Engineer: The target is the anti-bacteriophage protein A/HamA C-terminal domain-containing protein from Pseudomonadota: MDGVIFKQTGQYAVCCVENFSDELKTTIRDNLTRICHGADLASRSSIMFKYAATLKSFWDRYSTKEDKTRIGMLGELLAHVIILKKLDSFDVISPFFNMEEKHIRKGFDLVLYESASNEVWITEVKSGGAGTRTSCAATSALLAKARDDLKGRLAEAETNHWHNAINAAQKSINESKGYKESVLEILGLEGDNAYLNTAVASDNNVVLVSALFNDATRKVEEKTVEHFTNKLIANPIFKTVLVLSLQKGTLQKLEDFLRTEAGC

Our first template is this 88-residue minibinder: GEPEELEIDVNITITVDDGEDADKELDEKVAKAYEKVLKEYKGEPDARFPIDLIVKRRDVETGEEETIEFMLMYTREELEEFIAELKS

Structure prediction before any mutation:
């Protein structure tokens, strides 16, 4: 993908959006409805599930949020796009839009399915700038926060996020895929474990994502992401981990694109 | 007096039965609901106002409902244009 540098090495990947290219813009346009509503709704003919209406819904939700939430929404959107286009072993089985309340999301950030292994992967995305820190220090902090927050959530007796994941999978998985029942069974067992207070983080495959929005000429170094990943492998918290470092320059170009496309 | 409030809290809930005509029914019901909002709107012509739209898609065999939430902000002109699109 033009303007996007992506390299995966085993259990980690490093991605830098060096340019907000026309190809990346087209990718967002072509996939926004699927990302926001899931594959089933995206296939519908209602004007409500077309690109223009979906984008306006995204922008109107986005424009009412404080800066911290806005950065999180854009980082999560970027994560959806990159996972969809670069991690082809996964299907994204969760929509960006939360359907229970006015919030964008109440469950996990993303839920992925890997058909080759018949396994579900739970994703946590942490987004931010560097402030006065180096790109590597800021990325390590984002990944550590994703790790710690997801460790806590996966061990909770609370069933809400598993219920949300089940509902999301029902809406997002096209029946033609043939794996919908397997996913629902896996998620149901996880919900049962939470209900019975037997859930542990080590039962789950996870993707930890950092979305760093800073001066992209100050690249996140591969060795920093490798070091973080190797520490997780050496001292396991989860069943299996994939670490994804995303970096993009200014939020402004992505924000300007979405605003203009929404007619704002 | 109190400061004039420019924000309109519009809450719309629409239920459609899932089936062959569900998408057309949805667009028609949304268009009708939005036309009612325009008829009753008394705010400034150029102000944006929020609409909370909740769509419930009901499976007729099981009675189960899928909820889809939209929070959308329109000027009067933008809402008129969107209604025209829904009717096309």

Where does it sit?

Analyst: Its first helix meets the target's Arg44 to Phe49 loop, its third strand runs along target Lys56 to Arg61, and its second helix reaches target Ile47. All structures and outcomes here come from prediction, not measurement, and real binding may differ.

Engineer: Would Ile68Ala, in the third strand, hurt binding?

Analyst: Yes, it's predicted to hurt. Ile68 rests against target Leu41 and Phe49, and the variant has no reliable placement. Alanine probably gives up that hydrophobic contact and offers nothing in exchange.

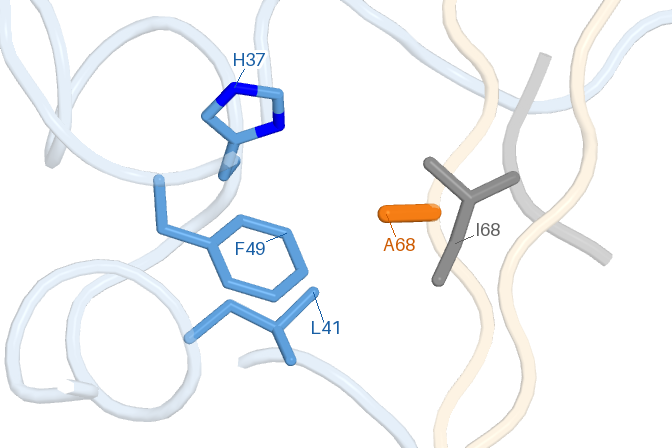
Ile68Ala near target His37, Leu41 and Phe49, with the old side chain gray, the new one orange and target residues blue. In every panel, a dashed line is a polar contact in that particular model; the text follows the consensus of the predictions, so the two can differ.

Engineer: Are Thr67Glu, Glu69Asn and Met71Phe, on the same strand, an improvement?

Analyst: Yes, a large predicted improvement, so this becomes the template. Positions 67 and 69 keep their backbone hydrogen bonds to target Lys171 and Arg61. Met71 only grazes the target, whereas Phe71 lies against its Asp60, Arg61 and Thr64 and makes a backbone hydrogen bond to its Ser57. The broad ring plausibly seats the strand better, though the swaps share the credit.

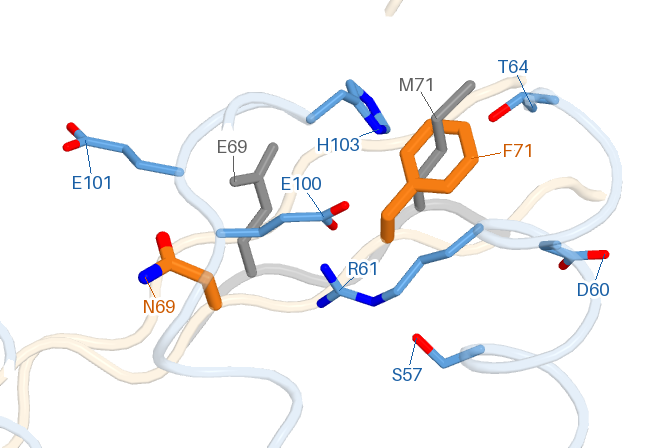
Met71Phe and Glu69Asn near target Ser57, Asp60, Arg61 and Thr64.

Engineer: Would Leu26Phe and Leu86Tyr, one in each helix, be worth keeping?

Analyst: No, predicted binding declines sharply. Leu26 sits against target Met48 and Phe49, and Leu86 against target Ile47. The variant has no dependable docking, so crowding by either ring is only a guess.

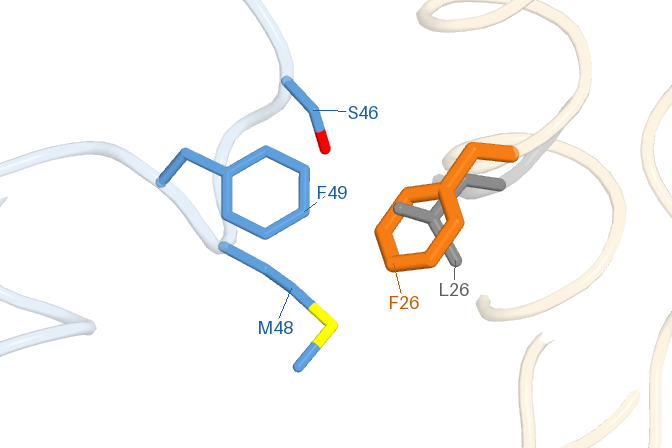
Leu26Phe near target Ser46, Met48 and Phe49.

Engineer: Would Glu67Val, Phe71Val and Leu86Ala hurt?

Analyst: Yes, they're expected to hurt badly. Val67 loses the backbone bond to target Lys171. Val71 still meets target Ser57 and Arg61 but lets go of Asp60 and Thr64, and Ala86 hardly reaches target Ile47. The shorter side chains seem to loosen the fit, since the binder's Val30, Leu72 and Phe82 also shed contacts.

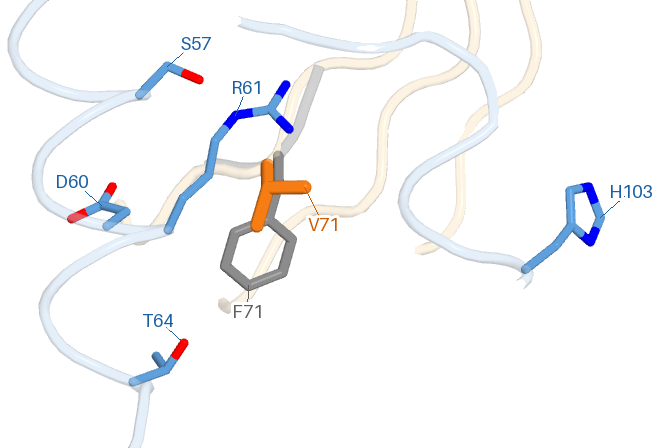
Phe71Val near target Ser57, Asp60, Arg61 and Thr64.

Engineer: Do Asp27Glu in the first helix, Arg57Met in the second strand and Phe70Tyr in the third improve binding?

Analyst: No, a large predicted regression. Glu27 keeps its hydrogen bonds to target Ser46 and Ile47 but no longer nestles against the latter. Met57 gives up a salt bridge with target Asp40 and only brushes target Arg44. Phe70 touches target His37, Met48 and Phe49, while Tyr70 keeps just Met48. Its hydroxyl may suit that largely hydrophobic spot poorly, but any of the swaps could be responsible.

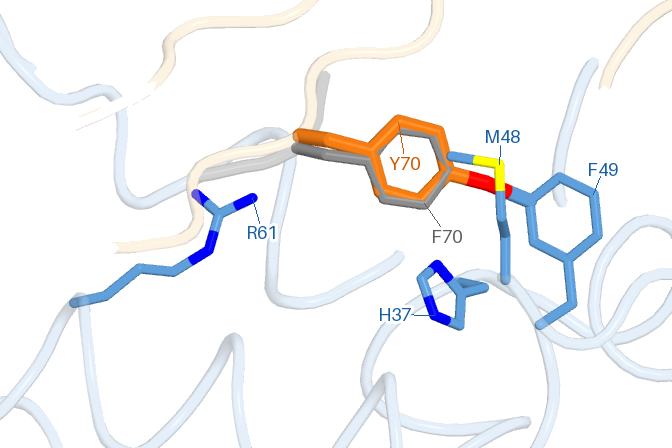
Phe70Tyr near target His37, Met48, Phe49 and Arg61.

Engineer: Would Leu72Phe, in the third strand, be worth adopting?

Analyst: Yes, modelled binding improves, and it joins the template. Leu72 contacts target Lys56 and Ser57. Phe72 keeps both and extends to target Met48 and Ala53. This swap comes alone, so the gain is its own, probably from covering more nonpolar surface.

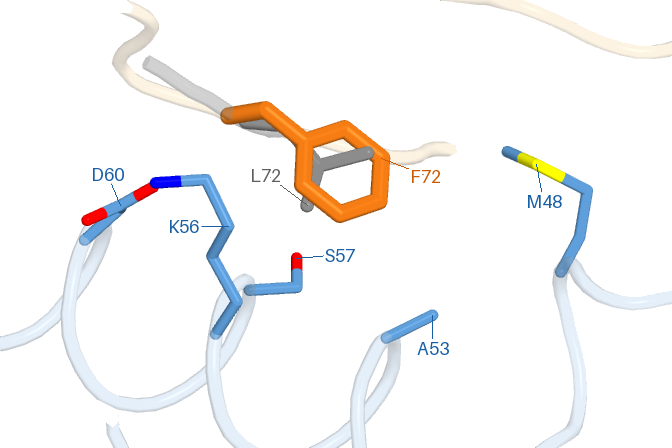
Leu72Phe near target Met48, Ala53, Lys56 and Ser57.

Engineer: Would Phe71Leu hurt, together with Glu78Phe and Phe82His in the second helix?

Analyst: Yes, the predicted damage is large, and the binder's position becomes uncertain. The swaps remove the ring at 71, Glu78's salt bridge with target Lys56, and Phe82's hydrophobic cover over target Ile47, Met48 and Ala53. Each loss could matter.

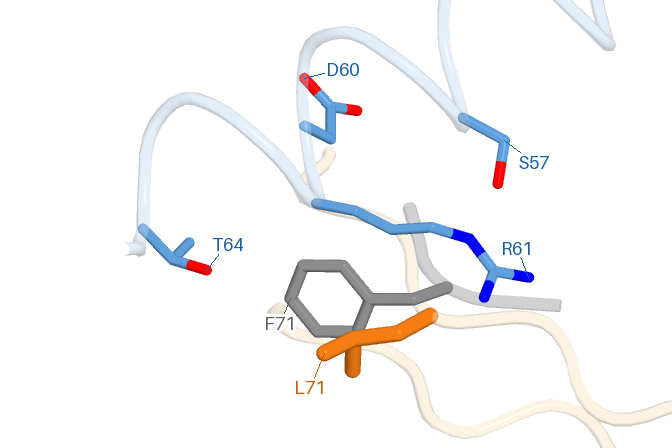
Phe71Leu laid onto the template's pose, near target Ser57, Asp60, Arg61 and Thr64.

Engineer: Is Phe71Glu with Phe82Ile an improvement?

Analyst: No, it's computed to be far worse, with no trustworthy binding mode. Glutamate would put negative charge beside target Asp60, and isoleucine may not span the patch Phe82 covers. Both rings look useful, though neither is removed alone.

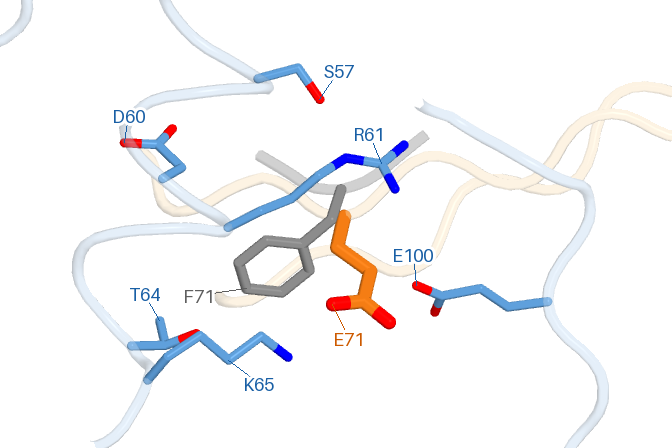
Phe71Glu laid onto the template's pose, near target Ser57, Asp60, Arg61 and Thr64.

Engineer: Would Phe70Ser and Met73Glu, both in the third strand, be worth keeping?

Analyst: No, expected binding falls steeply, and no convincing complex emerges. Serine would likely leave a gap where Phe70 meets target Met48 and Phe49. Met73 makes backbone hydrogen bonds to target Lys56 and Asp60 and leans on that aspartate, which might repel a glutamate.

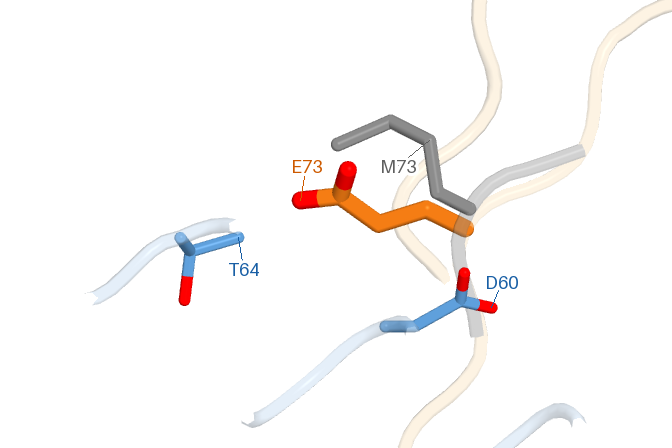
Met73Glu near target Asp60 and Thr64.

Engineer: Would Lys36Arg, in the first helix, hurt?

Analyst: No, likely no real effect on predicted binding. Neither side chain makes lasting contact with the target, and the charge is unchanged. The template keeps lysine.

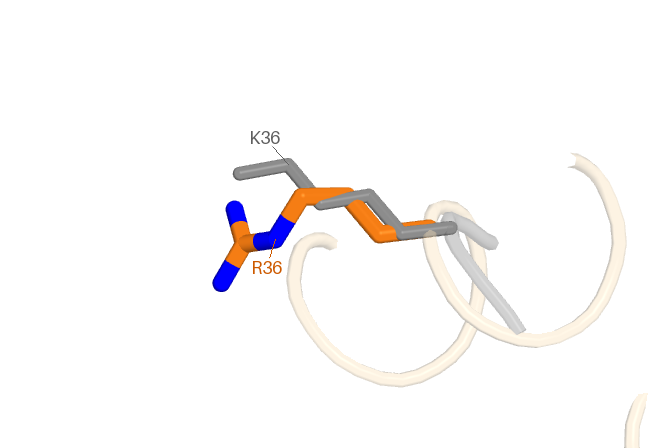
Lys36Arg, with no target residue close enough to draw.

Engineer: Do Arg57Ile and Ile68Ser represent an improvement?

Analyst: Yes, a predicted improvement, and both enter the template. In the outgoing template, the binder's Arg57 sits near target Arg44 with no salt bridge to offset the like charges. Ile57 rests against that arginine instead. Ser68 trades contact with target Leu41 and Phe49 for a hydrogen bond to target His37. Meanwhile the binder's Val55 reaches Phe49, and its Asp52 bonds to target His103.

Serine's hydroxyl may supply what alanine lacks at 68, and isoleucine may relieve repulsion at 57. Methionine also removes that charge, but in a variant with other swaps, so the credit stays with this pair.

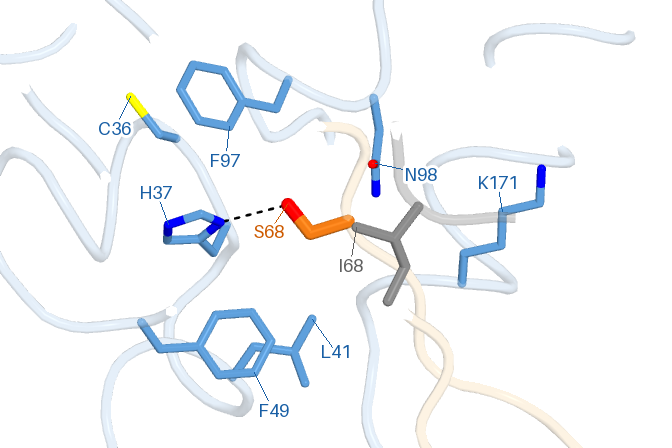
Ile68Ser near target His37, Leu41, Phe49 and Lys171.

Engineer: Would Leu53Met and Asp59Glu, in the second strand, be worth keeping?

Analyst: Not especially; predicted binding barely changes, so the template stays. Met53 settles against target Met48, which leucine only skims, and Glu59 avoids Asp59's closeness to the like-charged target Glu175. Both look helpful, so the contacts don't explain this result.

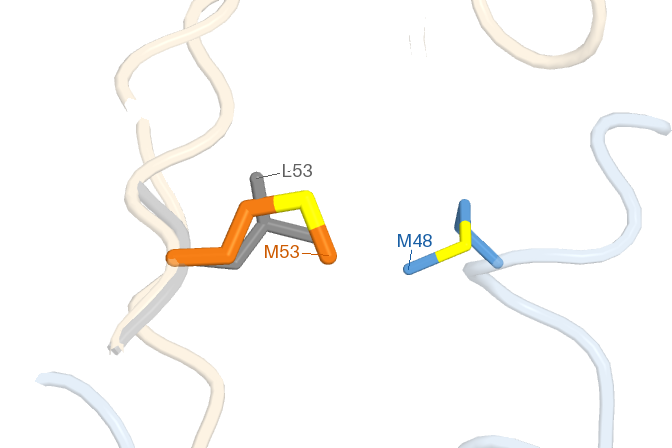
Leu53Met near target Met48.

Engineer: Would Asp23His and Leu26Arg in the first helix, plus Glu67Gln, hurt?

Analyst: Yes, they're predicted to hurt severely, leaving no credible docked arrangement. In the template, Asp23 makes a salt bridge with target Arg44 and hydrogen bonds to target Ser45, while Glu67 pairs with target Lys171. The variant removes both negative charges and puts a positive one where Leu26 meets target Met48 and Phe49. Any of these could be costly.

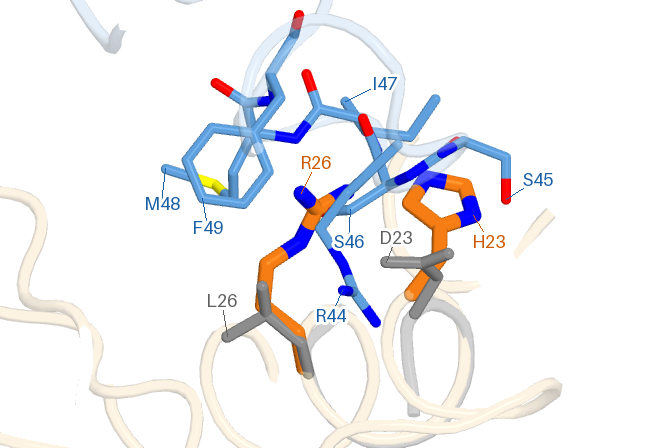
Asp23His and Leu26Arg laid onto the template's pose, near target Arg44, Ser45, Met48 and Phe49.

Engineer: Does Asp23Thr with Phe70Trp improve binding?

Analyst: No, a predicted regression. Thr23 still touches target Ser45 and Ser46 but loses the Arg44 salt bridge and Ser45 hydrogen bonds. Trp70 keeps most of phenylalanine's contacts and gains a hydrogen bond to target Met48's backbone, but loses target Phe97. The binder's Asp18 also parts from Arg44. New contacts elsewhere, including binder Glu7 with target Lys102, apparently don't compensate.

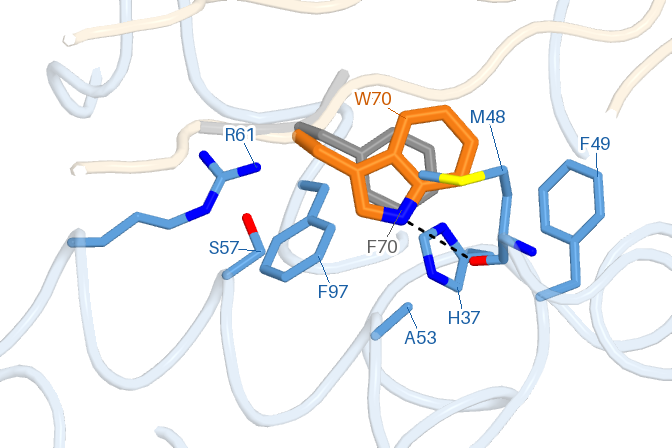
Phe70Trp near target His37, Met48, Phe49 and Phe97.

Engineer: Which design comes out best?

Analyst: The template carrying Arg57Ile, Thr67Glu, Ile68Ser, Glu69Asn, Met71Phe and Leu72Phe. It has a confidently modelled interface and is predicted to bind far better than the start: GEPEELEIDVNITITVDDGEDADKELDEKVAKAYEKVLKEYKGEPDARFPIDLIVKIRDVETGEEEESNFFFMYTREELEEFIAELKS

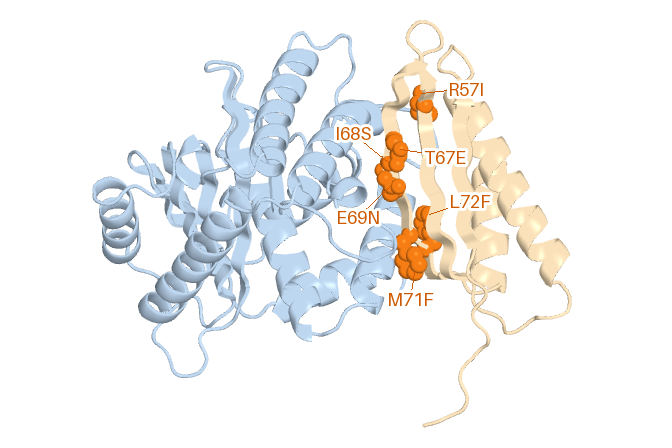
The final complex, with the target pale blue, the binder pale orange and side chains that differ from the start as orange spheres.

Engineer: What does this target want from a binder?

Analyst: The predictions favor a strand held by backbone hydrogen bonds along target Lys56 to Arg61, with phenylalanines at binder positions 70, 71 and 72. The target's Ile47, Met48 and Phe49 suit hydrophobic partners, here the binder's Leu26, Phe82 and Leu86, alongside Phe70 and Phe72.

Around that core, they favor acidic side chains at binder positions 23, 67 and 78, facing target Arg44, Lys171 and Lys56, and Asp27 bonding to the target's loop. Isoleucine at 57 paired with a small hydrogen-bonding serine at 68 also suits the site.

They disfavor alanine at 68, replacing the rings at 70, 71 or 82, resizing Leu26 or Leu86, and placing acids beside target Asp60. Most of that rests on combined swaps, and only the Phe72 gain and the Ala68 loss are tied to single changes.